# Antibody Fv variants against IscA

The target was the iron-binding protein IscA from Pseudomonadota.

Target sequence: MTVKLTESAAHRVASYLQKRGHGVGLRVGVKKTGCSGYAYQLDYADQVEDGDVVFEDRGVKLIVDNSSLPFVDGTEVDFVKDGLNEAFRFRNPNAKGECGCGESFNV

Starting Fv, with heavy (HC) and light (LC) chains each numbered sequentially: VH: QVQLVQSGAEVKKPGSSVKVSCKASGYTFTDYPMHWVRQAPGQGLEWIGVIDPELGAAAYNQKFKGRATITADKSTSTAYMELSSLRSEDTAVYYCARRDSSKYSPTDLFDVWGQGTLVTVSS VL: QIQLTQSPSSLSASVGDRVTITCSASSSVKSIYWYQQKPGKAPKAWIYKTSNLQSGVPSRFSGSGSGTDYTLTISSLQPEDFATYYCQQLRYVPFTFGGGTKVEIK

The predicted pose of the binder on its target:
């Protein structure tokens, strides 16, 4: 039913969108891989398109296309610093067969 | 012909479970999301959830999370919806419906519906 | 969750009448989808993305609206149009339907 952000992730997104000066939220999607069947994708969205579903958590819009919807239900997006690396991580206690990688994304 | 054929009507006692099937034909089952919707007698339509039939991931209306389980069997092109801990207010016609999300001309409508399965819950 | 309020809940009309059904959303949904349902039958896809007719839907049907306020209009009611019409939104989960508008023969 829901997609959520940790406090760390929400702060990172909000800060980035403010510095960027435009954008309506974070796009959360999936694509197929050879590891667990899918991997999360993140992008900053400038608009909500037809066929998108919108969630809101901690003041951030989370935008999910209809084909990604079954995969993102129950997903929590975190932002973690680990030494020199900064990355978004994804947790979904209901998911099966995912790699569990903390995928990061570029603009 | 694109068609969704559902299992037959069921009469259940409170506290039991029901599993409704929905067999697809006339299209590639794994290319389209499958939704479940119910309609209580004389009432409107209520969305239950959706499944991606290729990989089996499902999302639910929070009202049904914990009681509803949506699954799919690619080998038989059949989707299933199971509802547990049944109550009298679960008496309804249950529909499966395909969402038209094809990349070439998606309408986003639930464009093909099963004939419906009446589930009656009575003591 | 988004509530869709249809008005009227029922109406009686004669063949040839112009009929207008409204669907009001509790928050902006950008687009509305419409279904026709006859007694004992599954809903049928009718209008998508507010104003586009599904294949096979007669041109006497039209849809319009934006934001929170949407309409379905039948320009000249025909005997086969007596049914219940439902609006739907697909922007926010859970996906929701309006309560329906029953169009009956006078």
């Amino acid at each position: 039913m829901t997609v959520k952000l940790t406090e760390s992730a929400a702060h990172r997104v909000a800060s980035y969108l403010q510095k960027r000066g435009h954008g309506v939220g974070l796009r959360v999607g999936v694509k197929k891989t050879g590891c667990s069947g899918y991997a999360y994708q993140l992008d900053y969205a400038d608009q909500v398109e037809d066929g998108d579903v919108v969630f809101e958590d901690r003041g951030v819009k989370l935008i999910v296309d209809n084909s990604s919807l079954p995969f993102v239900d129950g997903t929590e997006v975190d932002f973690v610093k680990d030494g020199l690396n900064e990355a978004f991580r994804f947790r979904n206690p209901n998911a099966k067969g995912e790699c569990g990688c903390g995928e990061s994304f570029n603009v | 012909q694109v068609q969704l054929v559902q299992s037959g009507a069921e009469v259940k006692k409170p506290g039991s479970s029901v599993k409704v099937s929905c067999k697809a034909s006339g299209y590639t089952f794994t290319d389209y999301p499958m939704h479940w919707v119910r309609q209580a007698p004389g009432q409107g339509l209520e969305w239950i959830g959706v499944i991606d039939p290729e990989l089996g991931a499902a999302a639910y209306n929070q009202k049904f999370k914990g009681r509803a389980t949506i699954t799919a069997d690619k080998s038989t092109s059949t989707a299933y919806m199971e509802l547990s801990s049944l109550r009298s207010e679960d008496t309804a016609v249950y529909y499966c419906a395909r969402r038209d999300s094809s990349k070439y001309s998606p309408t986003d409508l639930f464009d093909v519906w099963g004939q419906g399965t009446l589930v009656t819950v009575s003591s | 969750q988004i509530q869709l309020t249809q008005s009227p809940s029922s109406l009686s009309a004669s063949v040839g009448d112009r009929v207008t059904i409204t669907c009001s959303a509790s928050s902006s949904v950008k687009s509305i989808y419409w279904y026709q349902q006859k007694p004992g039958k599954a809903p049928k896809a009718w209008i998508y993305k507010t104003s586009n007719l599904q294949s096979g839907v007669p041109s006497r049907f039209s849809g319009s609206g934006s934001g929170t306020d949407y309409t379905l209009t039948i320009s000249s009611l025909q005997p086969e149009d007596f049914a219940t019409y439902y609006c739907q939104q697909l922007r926010y989960v859970p996906f929701t339907f309006g309560g329906g508008t029953k169009v009956e023969i006078k």

All structures and binding outcomes were computed predictions, not measurements.

Trial 1. With HC S101D + HC D108Y introduced into CDR-H3, predicted binding improved. HC D108 had only grazed target D50, G51 and N66, whereas tyrosine packed against D50 and G51. HC position 101 stayed peripheral, near target N66. Replacing an acid beside target D50 with a ring plausibly helped, but the swaps were not tested separately. This variant became the current lead.

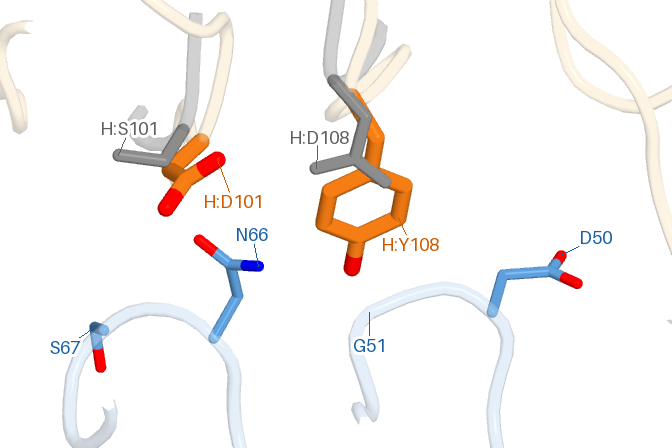
HC D108Y + HC S101D beside target D50, G51, N66 and S67, with old side chains gray, new ones orange and target residues blue. Here and below, any dashes link polar atoms that lie close in one sampled model; only those that persist from model to model count as bonds in the text.

Trial 2. HC H35P + LC R91Y made for a far worse predicted binder, which could not be placed reliably on the target. LC R91, in CDR-L3, had packed against target V48 and V54 and hydrogen-bonded to the E49, D52 and V54 backbones. HC H35, in CDR-H1, had no stable target contact, though proline might have distorted the domain. Either swap could have been responsible, and both were dropped.

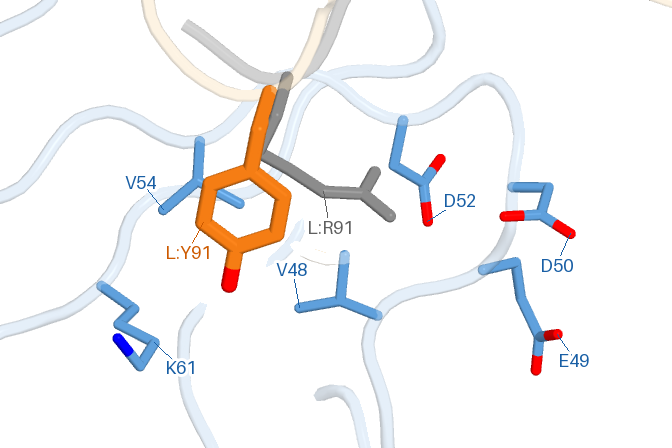
LC R91Y with target V48, E49, D50, D52, V54 and K61.

Trial 3. The HC V50Y + HC L55M form performed worse than the current lead in the predictions. In CDR-H2, tyrosine hydrogen-bonded to the target N66 backbone and pressed against L69 and P70, while methionine kept target F71 and added Y38. However, HC D52 lost target P70 and F71, and LC V93 lost L69. The added bulk may have displaced these neighbours. Neither swap was kept.

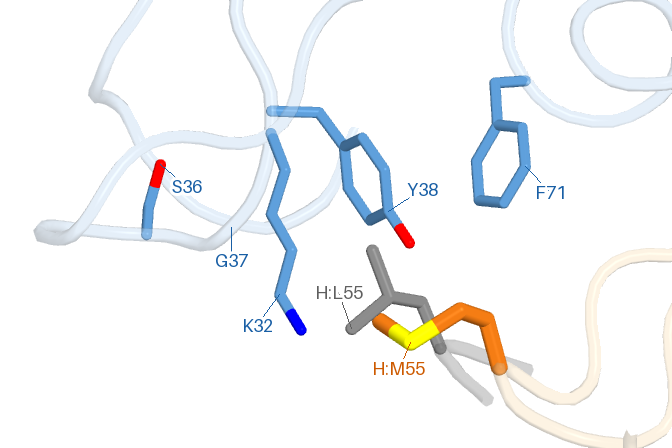
HC L55M with target K32, S36, G37, Y38 and F71.

Trial 4. Next to the current lead, the HC A57G variant was predicted to bind better. This CDR-H2 position gave up most of its contact with the target helix at P70 and F71, but HC D52 gained a salt bridge to target K32, and HC E54 and L55 packed against that lysine. Removing the methyl group probably let the loop settle toward it. The swap was carried forward.

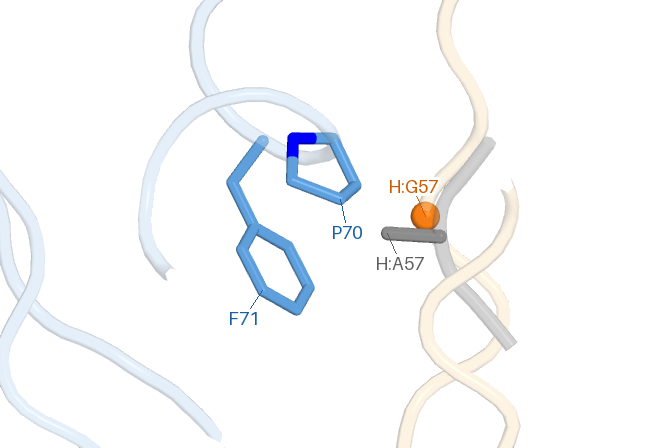
HC A57G with target P70 and F71.

Trial 5. HC A59N + LC S31N was roughly neutral for computed affinity. HC N59, in CDR-H2, turned glancing contacts into packing with target L69 and D73 and a hydrogen bond to the L69 backbone. LC N31, in CDR-L1, preserved serine's bond to target D50. HC Q62 lost its bond to the target M1 backbone, perhaps offsetting the gains. The pair was set aside.

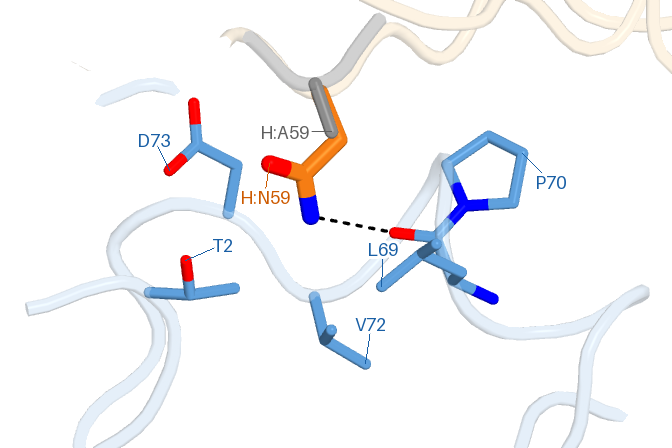
HC A59N with target T2, L69, P70, V72 and D73.

Trial 6. When HC L55R was introduced, predicted binding weakened sharply. Leucine had lain against target K32, S36 and F71. Arginine kept F71 and hydrogen-bonded to target Y38, but HC D52 and E54 lost their salt bridges to K32. A positive charge so near that lysine may have disturbed the pairing. Leucine was retained.

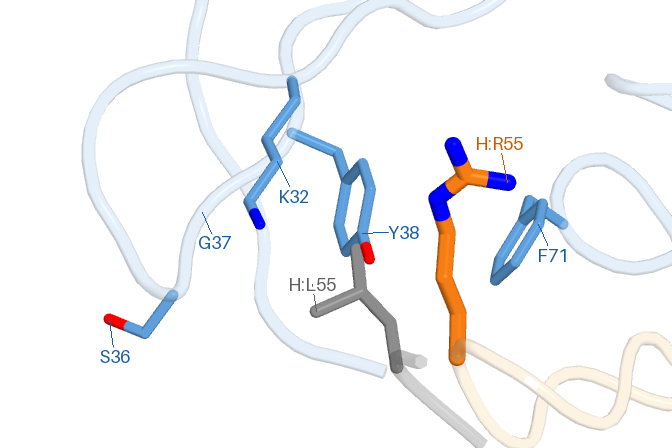
HC L55R with target K32, S36, G37, Y38 and F71.

Trial 7. LC K49H made for a much poorer modelled binder. The CDR-L2 lysine had packed against target D50, which histidine scarcely reached, and HC E54 also lost its packing with target K32. A long, positive side chain presumably suited this acidic target loop, although the contact changes seemed small for so large a drop. The swap was discarded.

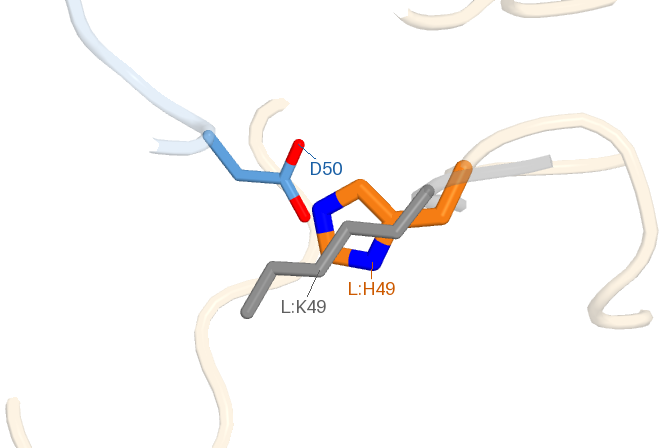
LC K49H with target D50.

Trial 8. The HC L55R + HC R99L form was predicted to perform on a par with the current lead. HC R55 again engaged target Y38, and the salt bridges to K32 again disappeared. In CDR-H3, HC L99 kept arginine's packing against target N66 without its hydrogen bond. Comparison with trial 6 suggested that HC R99L compensated for HC L55R. The pair was not adopted.

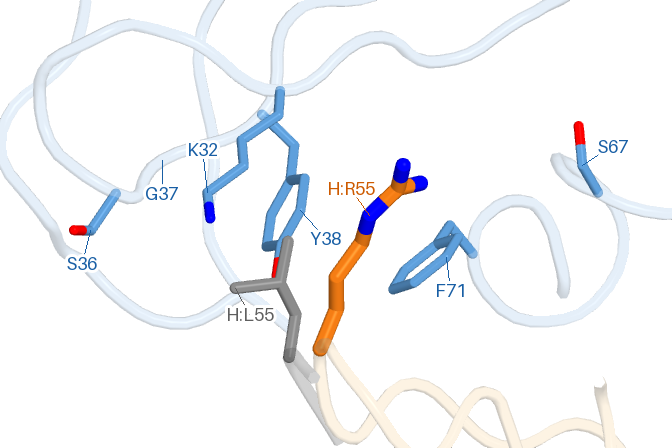
HC L55R with target K32, S36, G37, Y38, S67 and F71.

Trial 9. Compared with the current lead, HC R99L alone gave better predicted binding. Leucine still rested against target N66 and the hydrogen bond was lost, so the contacts did not explain the gain. One possibility was that a partly buried charge had cost more than its bond returned. The swap joined the current lead.

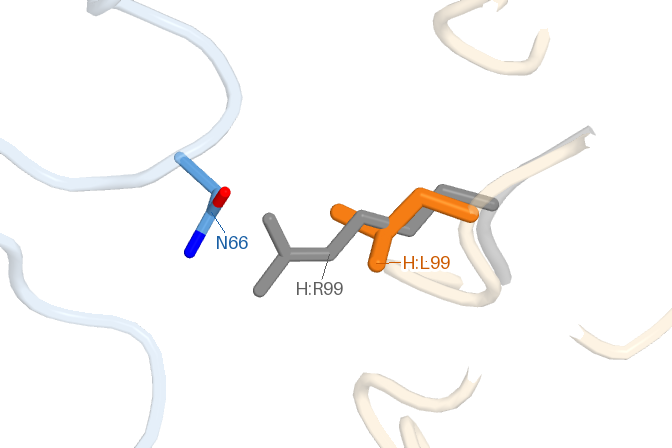
HC R99L with target N66.

Trial 10. HC L55Q was an affinity-reducing change in the predictions. Leucine had spanned target K32, S36, Y38 and F71, but glutamine held only F71, and HC D52 lost its salt bridge to K32. A polar amide seemed a poor match for the aromatic rings and the lysine's hydrocarbon stem. Leucine stayed.

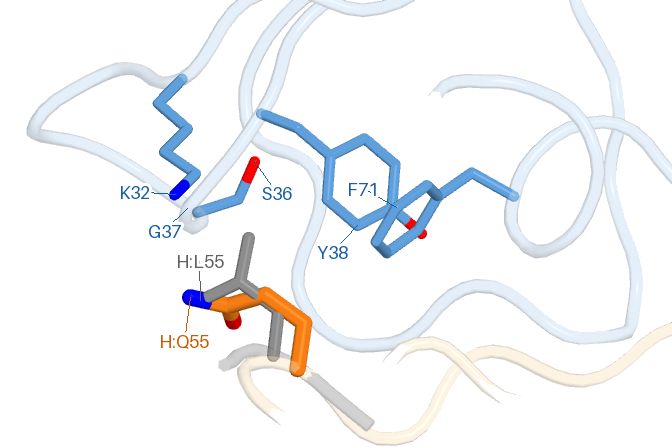
HC L55Q with target K32, S36, G37, Y38 and F71.

Trial 11. With LC Y92L introduced, expected binding stayed about the same. Both side chains packed against target V54, suggesting that this CDR-L3 position did not need a ring. LC K30 gained contact with target E49 and D50, and LC S31 hydrogen-bonded to D50, without clear benefit. The current lead was unchanged.

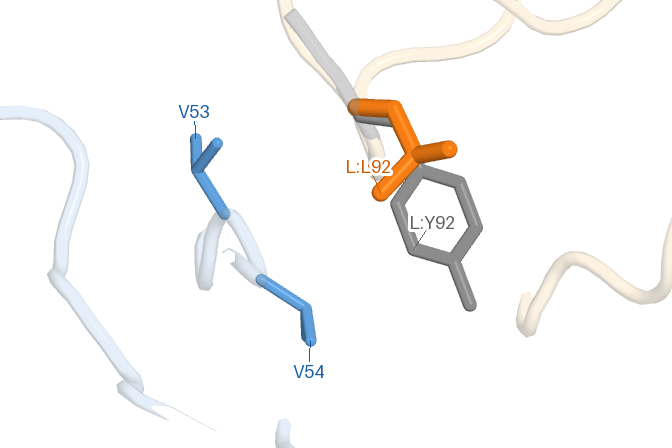
LC Y92L with target V53 and V54.

Trial 12. HC A58K + HC Y108G made for a worse predicted binder. HC position 58, in CDR-H2, kept its main-chain hydrogen bond with target P70, while glycine lost the tyrosine's packing against target D50 and G51. The missing ring was the likelier cause, but an effect of the lysine could not be excluded. Both swaps were dropped.

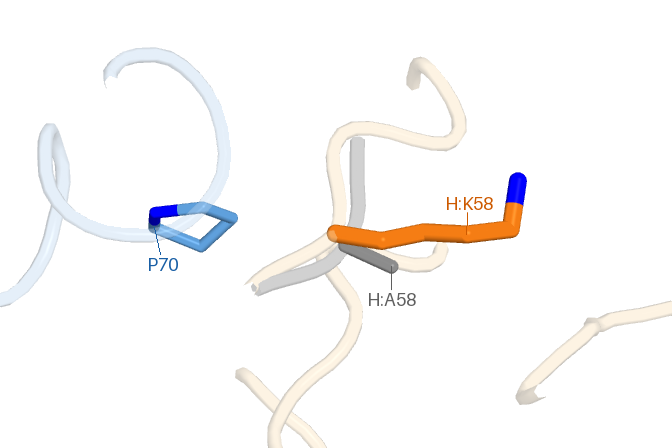
HC A58K with target P70.

Trial 13. The HC A58T + HC L99Q form performed level with the current lead in the models. Threonine preserved the main-chain bond with target P70. Glutamine traded packing for a hydrogen bond to target N66, which HC D101 now also engaged. Meanwhile, HC V50 lost target P70, and HC A59 and Q62 lost M1. These changes apparently cancelled out, and neither swap was kept.

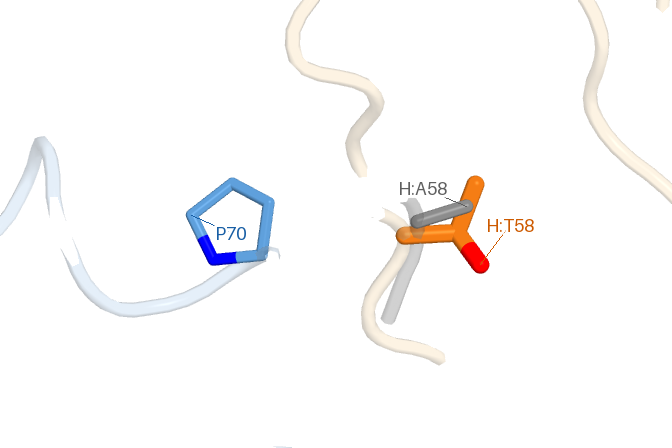
HC A58T with target P70.

Trial 14. Next to the current lead, the HC G57I variant was predicted to bind worse. Isoleucine packed against target P70 and F71, which glycine had only brushed, but HC V50 lost P70, and HC D52 and L55 lost their hold on target K32. As with alanine, a side chain here seemed to keep the loop from settling. Glycine was retained.

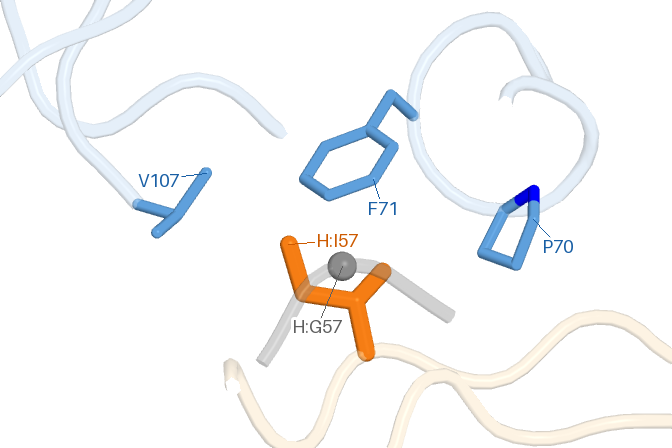
HC G57I with target P70, F71 and V107.

Trial 15. LC V93L was computed to be about affinity-neutral. In CDR-L3, leucine kept valine's contacts with target F55 and L69 and exchanged M1 for V53. This hydrophobic patch appeared to accept either side chain. The swap was not carried forward.

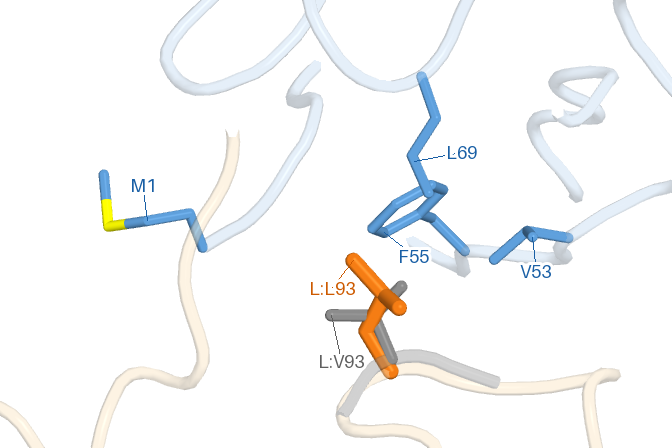
LC V93L with target M1, V53, F55 and L69.

The best design overall was that of trial 9, carrying HC A57G + HC R99L + HC S101D + HC D108Y. It was predicted to bind far better than the start, with a confidently modelled interface.

Final sequence: VH: QVQLVQSGAEVKKPGSSVKVSCKASGYTFTDYPMHWVRQAPGQGLEWIGVIDPELGGAAYNQKFKGRATITADKSTSTAYMELSSLRSEDTAVYYCARLDDSKYSPTYLFDVWGQGTLVTVSS VL: QIQLTQSPSSLSASVGDRVTITCSASSSVKSIYWYQQKPGKAPKAWIYKTSNLQSGVPSRFSGSGSGTDYTLTISSLQPEDFATYYCQQLRYVPFTFGGGTKVEIK

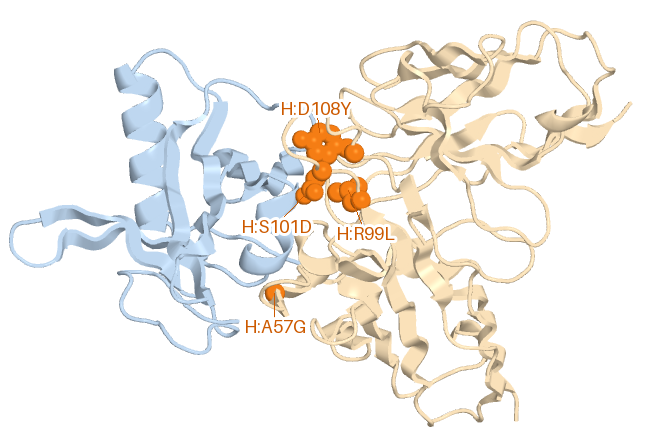
The final complex, with IscA pale blue, the Fv pale orange and side chains that differ from the start as orange spheres.

Around target K32, Y38 and F71, the predictions favored the acids HC D52 and E54 for salt bridges, a hydrophobic leucine at HC 55 and glycine at HC 57. Beside target N66, they favored an uncharged residue at HC 99 over arginine. At the target D50 loop, they favored lysine at LC 49 and probably tyrosine at HC 108, though the latter was only tested in paired swaps.

CDR-L3 carried much of the remaining interface. LC R91 bonded to the target backbone, while LC Y92, V93 and F95 covered the hydrophobic surface at target V53, V54, F55 and L69, with leucine tolerated at LC 92 or 93. The predictions disfavored arginine or glutamine at HC 55, bulk at HC 57, histidine at LC 49, and the pairs HC V50Y + HC L55M and HC H35P + LC R91Y. New local contacts brought no predicted gain when they came at the expense of the salt bridges to target K32.